Antibody mutations at the surface of a DUF2004 protein

Target, a DUF2004 domain-containing protein from a Verrucomicrobiaceae bacterium: MSRKKTEIIRKRTQTALDAIKSAHGTRGDEYGATLFVSHHLQEIPGEYWEEHCKTATPTPAQVLGLLELRSDFDDDDDDFSSFDFTLPGEATDYVLCVTINDDGEVEDISMES

Starting antibody Fv: VH: QVQLQQSGAELVKPGASVKISCKASGYTSTKIVLNWVKQRPGKGLEWIGQIHLAFGITNYNGKFKGKATLTADKSSSTAYMQFSSLTSEDSAVYFCARERAYKDLAMDYWGQGTTLTVSS VL: DIQMTQTTSSLSASLGDRVSISCRASQDINNYLNWYQQKPDGTVKLLIHYASELYSGVPSRFSGSGFGTDYSLTITNLEQEDIATYFCQQVYIYPFTFGAGTKLEIK

Backbone model:
């Protein structure tokens, strides 16, 4: 992977994470980060949260702070437009998918299975 | 490339039930939210409700709760709207429309409409 | 429920004209407003989303503006294919609601 491609991935990963944090709780994020947090707080046992967040009842910010990039960008034709995030320790099969356009702007945030 | 194909026109009697379908095709994502909209002749548009195809999550206009039921079959990418206890007030064209599940909530693709006529 | 008011139910204009269609919300909708075009054959297309964002493939002679409770759709250099009914829609608060529509005719 070229140095330019690694830099694009790094910058867009941060853009996506920032967008996720800003979107949570907004009207247009009903099926994105907002759903991801509420679903997993309901479905994952408190023991997981105690281990990773040091509390059985984490805030949305603490849950989102655990997100790890799951995407694989090994394809030479990759346009670096889709970034999948999930929780550590294989706690879920769901991802929070962020799509980014050619201008580097976030176009979509969605919970996907 | 996205297409929404609705089922054909229906002519039914008062008190009957009917089920209208909307099949999404040409879409590469599972994040499809389908909205249903009513249009009576010479009237404006009324939002009935929406369903998320992947998760089955619904939101209804309270005016249509108990009248319309939204369901989905994610394996066929098809949403359904079922009416009960039909009256002449239910005669209308019914559209399904896709929205993106993020930010703008715009209905960017519309089906062709399904005409429902309730006549004694 | 949020009421969406389009006070002009119909308007007539000439080819090449500039027209504006207004839409007022009964409360602040924070730019969660879309504009749709319904052709005489019944087909519906998105024109403008988020108050002023031009939808992909829509001619640039269409534009949206406004904020708060007051929004408008502007069409410049009117063409024959612009014969349609134009609806605004708020998506801020459930239930989503539409204006009554403004029918545009070319004289």
């Amino acid at each position: 992977m070229s140095r330019k491609k690694t830099e694009i991935i790094r910058k867009r990963t941060q853009t996506a994470l920032d967008a996720i944090k800003s979107a949570h709780g907004t009207r247009g994020d009903e099926y994105g980060a907002t759903l991801f947090v509420s679903h997993h707080l309901q479905e994952i046992p408190g023991e997981y949260w105690e281990e990773h967040c040091k509390t059985a009842t984490p805030t949305p910010a603490q849950v989102l702070g655990l997100l790890e990039l799951r995407s694989d960008f090994d394809d030479d034709d990759d346009d670096f437009s889709s970034f999948d995030f999930t929780l550590p320790g294989e706690a879920t099969d769901y991802v929070l998918c962020v799509t980014i356009n050619d201008d580097g702007e976030v176009e979509d945030i969605s919970m996907e299975s | 490339q996205v297409q929404l194909q609705q089922s054909g026109a229906e002519l039914v009697k008062p008190g009957a039930s009917v089920k209208i379908s909307c099949k999404a095709s040409g879409y590469t994502s599972t994040k499809i939210v389908l909205n249903w909209v009513k249009q009576r002749p010479g009237k404006g548009l009324e939002w009935i409700g929406q369903i998320h195809l992947a998760f089955g999550i619904t939101n209804y206009n309270g005016k249509f709760k108990g009248k319309a039921t939204l369901t989905a079959d994610k394996s066929s990418s098809t949403a359904y709207m079922q009416f009960s206890s039909l009256t002449s007030e239910d005669s209308a064209v019914y559209f399904c429309a896709r929205e993106r599940a993020y930010k703008d909530l715009a209905m960017d693709y519309w089906g062709q409409g399904t005409t429902l006529t309730v006549s004694s | 429920d949020i009421q969406m008011t389009q006070t002009t139910s119909s308007l007539s204009a000439s080819l090449g004209d500039r027209v504006s269609i207004s839409c007022r919300a009964s409360q602040d909708i924070n730019n969660y407003l879309n504009w749709y075009q319904q052709k005489p054959d019944g087909t519906v297309k998105l024109l403008i989303h988020y108050a002023s964002e031009l939808y992909s493939g829509v001619p640039s002679r269409f534009s949206g503006s406004g904020f708060g409770t007051d929004y408008s759709l502007t069409i410049t250099n009117l063409e024959q294919e612009d014969i349609a009914t134009y609806f605004c829609q708020q998506v801020y608060i459930y239930p989503f609601t539409f204006g009554a529509g403004t029918k545009l005719e070319i004289k």

The site comprised a loop bearing Arg27, Gly28, Glu30 and Tyr31, an acidic stretch from Val106 to Glu112, and nearby Ala19, Ala23, Leu35 and Tyr94. Antibody residues are marked VH or VL and numbered sequentially along each chain; unmarked residues belong to the target. All structures and binding effects described here came from computational prediction rather than laboratory testing.

1. Our model suggested that VH K103E with VL Y92W greatly hindered recognition of the target. VH Lys103 and VL Tyr92 had hydrogen-bonded through their backbones to Gly28 and Arg27, respectively, but the variant could not be placed reliably. An added negative charge near an acidic surface may have been unfavorable, although the tryptophan could also have been responsible.

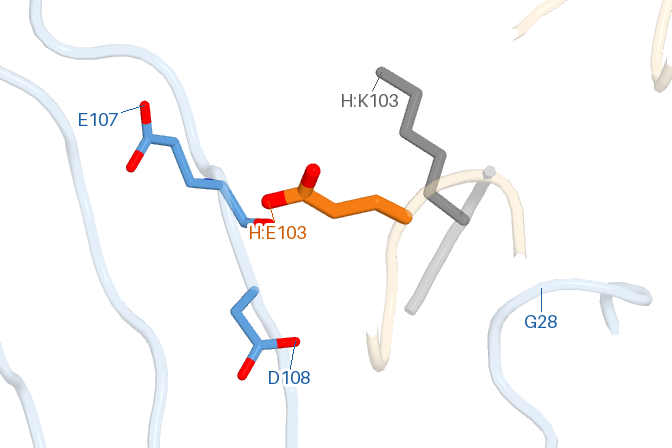
VH K103E overlaid on the earlier design's pose near Gly28, Glu107 and Asp108, with the old side chain gray, the new one orange and target residues blue. Only one of the repeated predictions is pictured each time, with dashes for its possible hydrogen bonds; the description keeps to bonds found in a majority of the models.

2. For mutations VH S29T and VH H52Y, predicted binding was about unchanged relative to the running best. VH Thr29 grazed Glu112, where serine had made no steady contact. VH Tyr52 kept histidine's packing on Tyr31, reached Leu35 and hydrogen-bonded to the Met111 backbone. These extra contacts brought no clear gain, and neither mutation was kept.

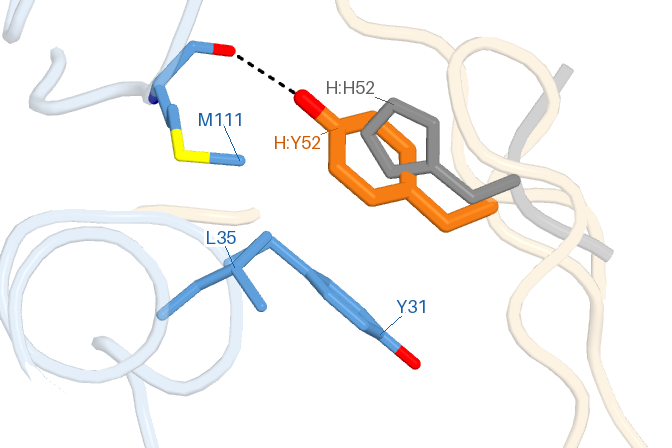
VH H52Y beside Tyr31, Leu35 and Met111.

3. The modeled mutation VL V91I appeared to enhance binding to the target. Isoleucine kept valine's backbone hydrogen bond to Arg27, while VL Tyr94 stopped packing on that arginine. The contacts did not explain the gain, though the extra methylene may have filled space that supported CDR-L3. This variant became the running best.

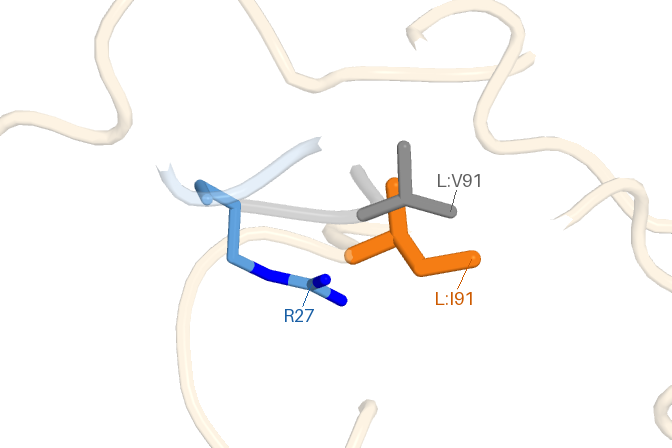
VL V91I beside Arg27.

4. The model suggested that VH K103P severely hindered recognition. The backbone of VH Lys103 had bonded to that of Gly28, and with proline no dependable pose emerged. Proline removes both the amide hydrogen and the positive charge and restricts backbone angles, so it may have disturbed the shape of CDR-H3 or its attraction to the acidic site.

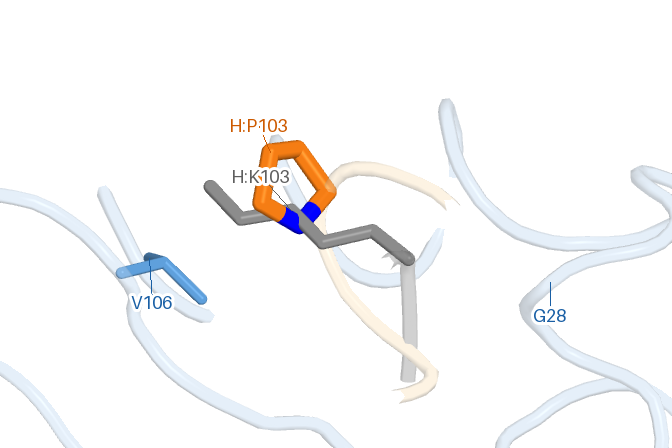
VH K103P near Gly28 and Val106.

5. With VH K31N and VL Y32Q, the computed binding call was essentially level with the running best. VH Asn31 replaced lysine's salt bridges to Asp108 and Glu112 with a hydrogen bond to Asp108, and rested against Ser110. VL Gln32 only brushed Arg27, against which tyrosine had packed, and VL Tyr94 lost its packing on Glu30. The salt bridges thus seemed dispensable, but the pair was not retained.

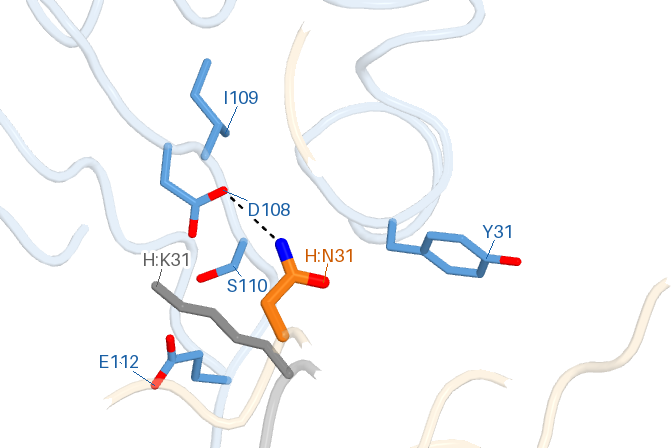
VH K31N with Asp108, Ser110 and Glu112.

6. Modeled together, VH F55P and VL Y92L appeared to impair binding severely. VH Phe55 had covered a hydrophobic patch of Leu35, Tyr94 and Met111, and the VL Tyr92 backbone had bonded to Arg27. The variant had no trustworthy pose. Proline may have bent CDR-H2 away from the patch, but its effect could not be separated from the leucine's.

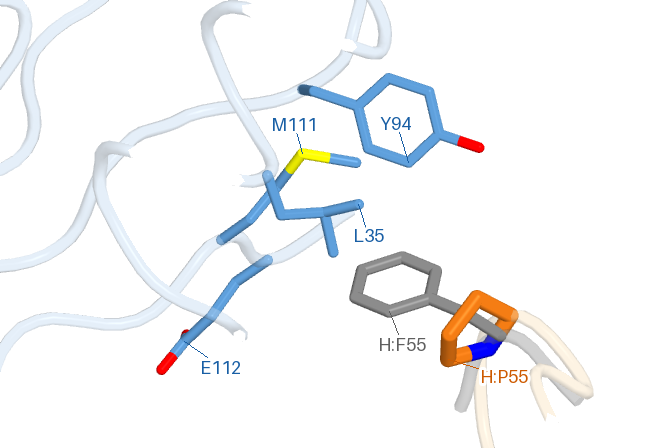
VH F55P overlaid on the earlier design's pose near Leu35, Tyr94 and Met111.

7. Our model suggested that VH L105R had little effect on recognition. Leucine had lain against Arg27 and Gly28; arginine lay against Gly28 and Glu30 and formed a salt bridge with the latter. Elsewhere, VH Lys31 gained a bond to the Ile109 backbone, and VH Ala101 and VL Tyr92 gained packing. However, the backbone bonds of VH Lys103 and VL Ile91 disappeared, as did VL Phe96's packing on Arg27. Gains and losses seemingly canceled, and leucine stayed.

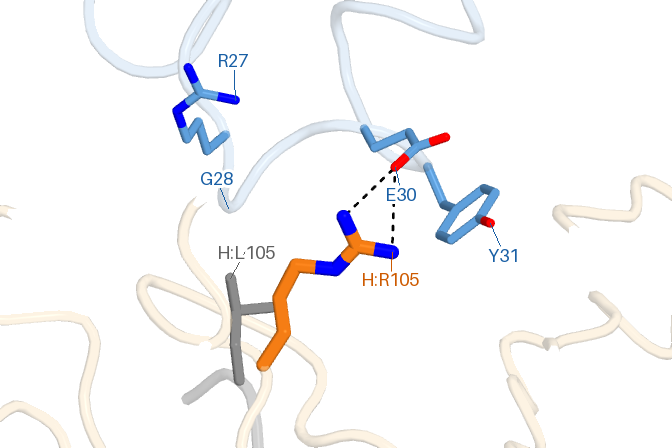
VH L105R among Arg27, Gly28, Glu30 and Tyr31.

8. For VL F96W, predicted binding was much weaker than in the running best. Both rings packed on Arg27, so the contacts alone did not account for the drop. This position usually lies where VH meets VL, and the larger indole may have crowded the space around the arginine.

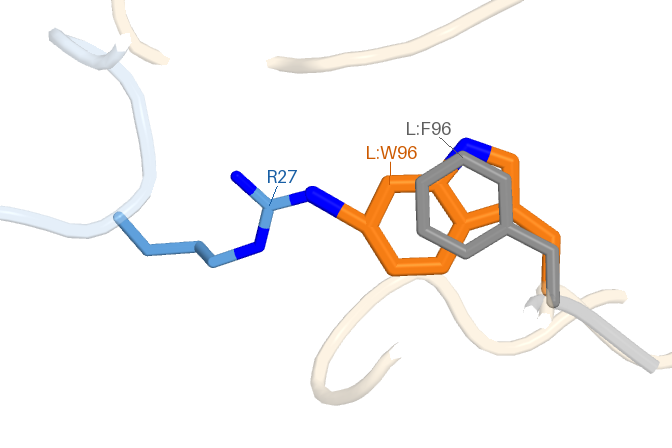
VL F96W beside Arg27.

9. The pair VH N59T and VH K103Y appeared in the model to impair binding greatly. VH Asn59 had hydrogen-bonded to Tyr31 and VH Lys103 to the Gly28 backbone; afterward the pose was uncertain. Threonine might have been too short to reach, yet every replacement of VH Lys103 had now accompanied a large loss, leaving either mutation a possible cause.

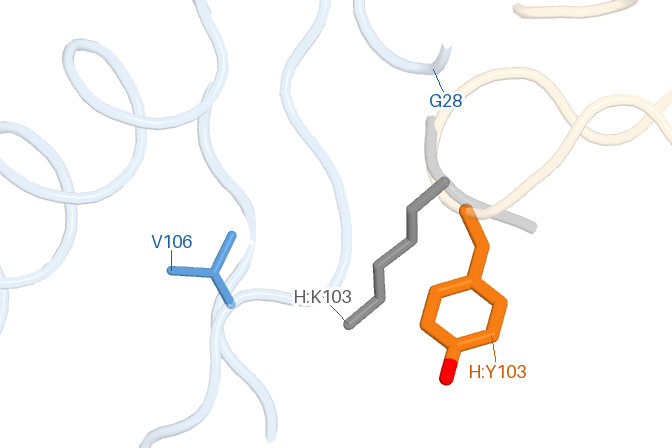
VH K103Y near Gly28 and Val106.

10. The model suggested that VH K31T with VH R100K enhanced recognition. VH Thr31 gave up the salt bridges to Asp108 and Glu112 and only grazed Ser110. Neither residue at VH 100 touched the target steadily, while VH Lys74 gained a hydrogen bond to Ser113. The gain had no clear explanation in these contacts, though it fit the idea that exposed salt bridges can be worth little. Both mutations entered the running best.

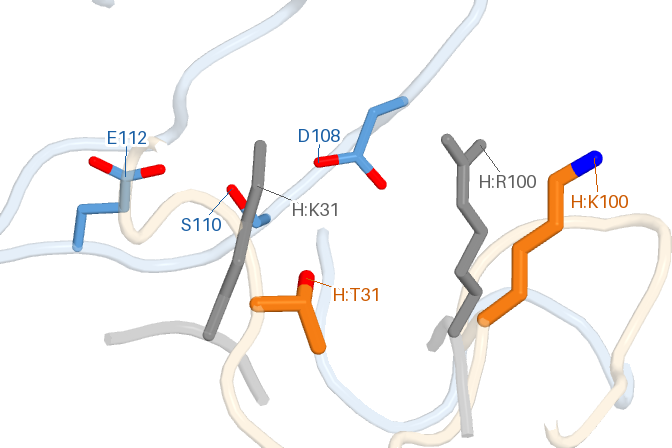
VH K31T and VH R100K with Asp108, Ser110 and Glu112.

11. For VH Q50L with VH L105Y, the predicted binding call fell far below the running best. VH Gln50 had hydrogen-bonded to Tyr31, and VH Leu105 had packed on Arg27 and Gly28. No reliable complex was obtained. Leucine cannot supply glutamine's hydrogen bond, and a rigid ring at VH 105 may have fitted worse than flexible arginine had, but neither was tested alone.

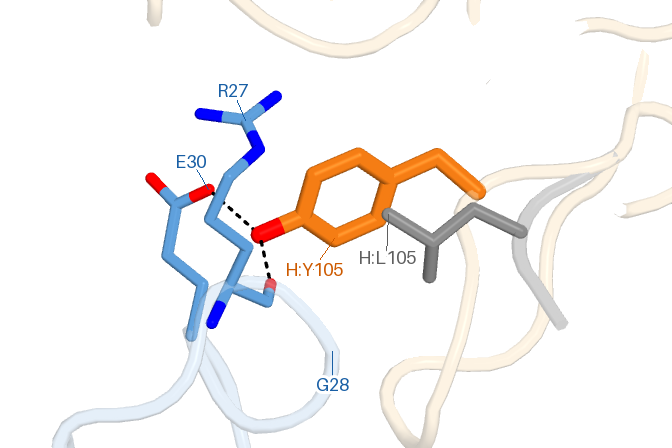
VH L105Y near Arg27, Gly28 and Glu30.

12. When modeled, VL I91L appeared to impair binding. The backbone hydrogen bond to Arg27 persisted, so the contacts offered no explanation. Since isoleucine outperformed both smaller valine and its own isomer leucine, size and branching probably mattered together.

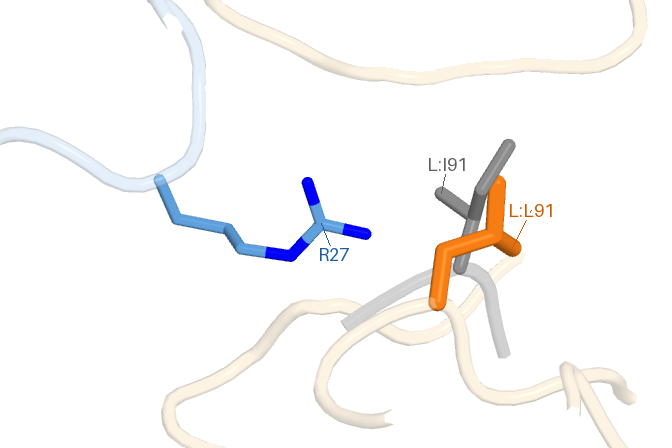
VL I91L beside Arg27.

13. Our model suggested that VH H52F strongly hindered recognition. Histidine had packed on Tyr31, whereas the phenylalanine variant found no convincing pose. Tyrosine had been tolerated in variant 2, where it bonded to the Met111 backbone, so a ring here probably needed a suitably placed polar group.

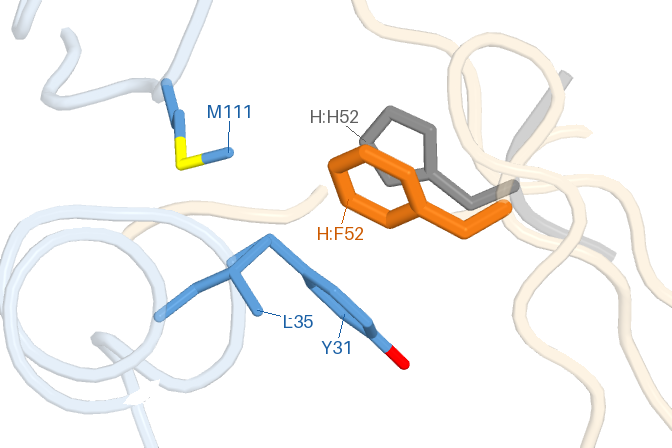
VH H52F near Tyr31, Leu35 and Met111.

14. With VH V33N and VL Y32F, computed binding was weakened relative to the running best. VH Asn33 still packed on Tyr31, and VL Phe32 on Arg27. A polar amide may have suited the face of Tyr31 less well than valine did, but the unchanged contacts could not show which mutation was costly.

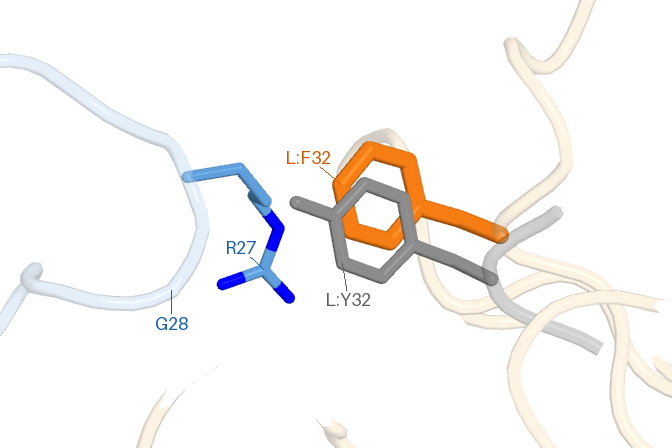
VL Y32F near Arg27 and Gly28.

15. The modeled combination of VH Y102F and VL I91L appeared to impair binding. Without the hydroxyl, VH Phe102 still lay along Glu107, Asp108 and Ile109 but lost Val106. VL Leu91 kept the backbone bond to Arg27. Because VL I91L alone had already been unfavorable, the hydroxyl's value remained unresolved.

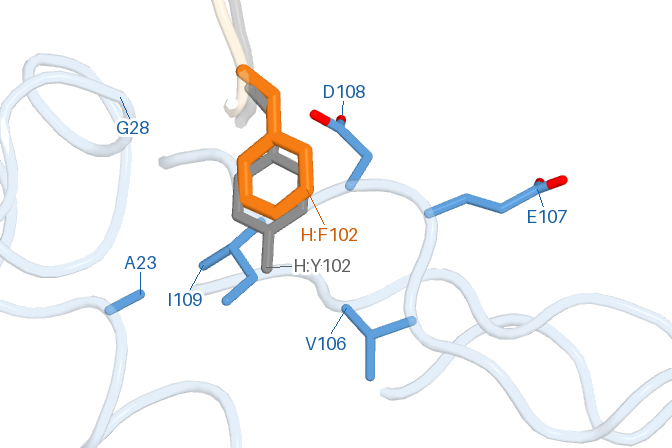
VH Y102F with Val106, Glu107, Asp108 and Ile109.

16. The model suggested that VH F55L left recognition about the same. Leucine only skimmed Leu35, Tyr94 and Met111, where phenylalanine had packed. VH Thr31 gained a hydrogen bond to Ser110, and VH Lys74 lost its bond to Ser113. A smaller hydrophobic group apparently sufficed on this patch, but phenylalanine was retained.

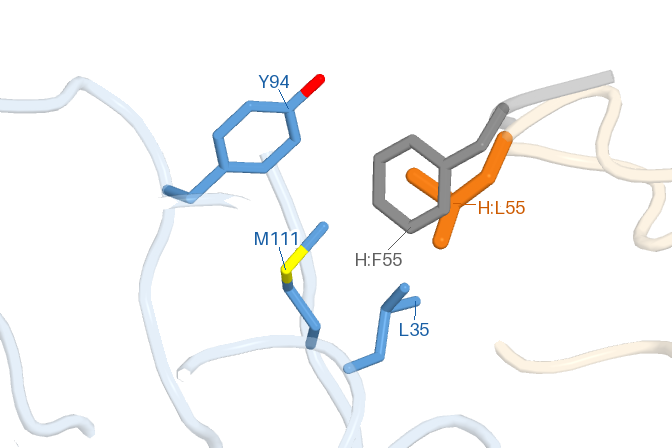
VH F55L beside Leu35, Tyr94 and Met111.

17. For VH H52W with VH Y102Q, predicted binding was greatly weakened relative to the running best. VH His52 had rested on Tyr31 and VH Tyr102 along Val106 to Ile109; the variant could not be positioned with confidence. Tryptophan may have been too bulky, or glutamine a poor substitute for a broad ring.

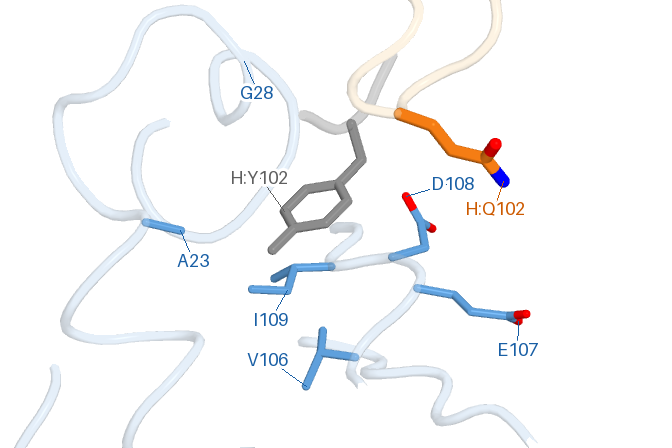
VH Y102Q near Gly28 and Val106 to Ile109.

18. In the model, VH A101Q with VL Y92G appeared to enhance binding. VH Gln101 touched Gly28 and Tyr31 as lightly as alanine had, and also brushed Asp108. VL Gly92 lost tyrosine's backbone bond to Arg27, and VL Tyr32 stopped packing there, but VH Glu99 gained a salt bridge to that arginine. The backbone bond to Gly28 passed from VH Lys103 to VH Tyr102, VH Asn59 bonded to Glu30, and VH Lys74 released Ser113. The loops may have resettled more favorably, though neither mutation could be credited alone. Both were kept.

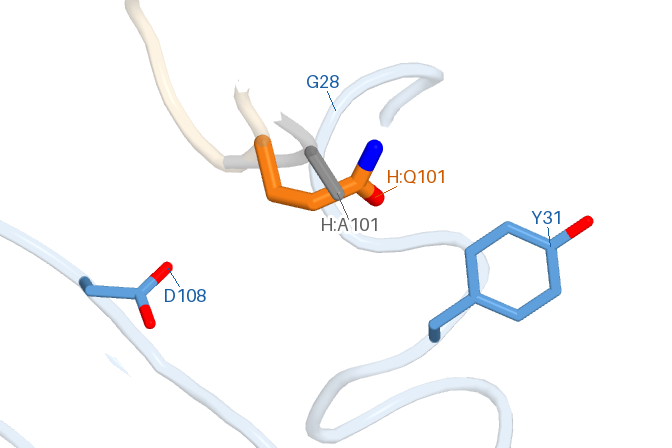
VH A101Q with Gly28, Tyr31 and Asp108.

Variant 18 was the best overall, carrying VH K31T, R100K and A101Q and VL V91I and Y92G. It had a confidently modeled interface and was predicted to bind far better than the starting antibody.

Final design: VH: QVQLQQSGAELVKPGASVKISCKASGYTSTTIVLNWVKQRPGKGLEWIGQIHLAFGITNYNGKFKGKATLTADKSSSTAYMQFSSLTSEDSAVYFCAREKQYKDLAMDYWGQGTTLTVSS VL: DIQMTQTTSSLSASLGDRVSISCRASQDINNYLNWYQQKPDGTVKLLIHYASELYSGVPSRFSGSGFGTDYSLTITNLEQEDIATYFCQQIGIYPFTFGAGTKLEIK

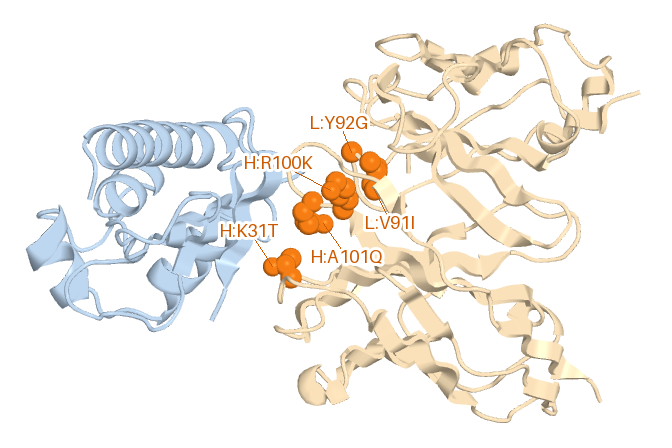
The whole final complex, with the target pale blue, the antibody pale orange and side chains that differ from the start as orange spheres.

The predictions favored a binder that enclosed Arg27 and Tyr31. Arg27 met a negative charge at VH Glu99, packing from VH Leu105 and VL Phe96, and the backbone of VL 91, where isoleucine was preferred. Tyr31 lay against VH Val33, His52 and Ile57, with hydrogen bonds from the amides of VH Gln50 and Asn59. Neighboring Glu30 took hydrogen bonds from VH Asn59 and VL Tyr94.

Beyond that loop, the favored design placed a hydrophobic side chain at VH 55 over Leu35, Tyr94 and Met111, and an aromatic ring at VH 102 along Val106 to Ile109. The acidic edge did not require lysine at VH 31, and Glu112 instead took a hydrogen bond from VH Thr30.

The clearest changes to avoid, each predicted to be harmful on its own, were proline at VH 103, phenylalanine at VH 52, tryptophan at VL 96 and leucine at VL 91. Keeping lysine at VH 103 looked prudent, although its other replacements were tested only in pairs. Overall, the predictions favored well-fitted side chains around the Arg27 to Tyr31 loop over added bulk or extra contacts.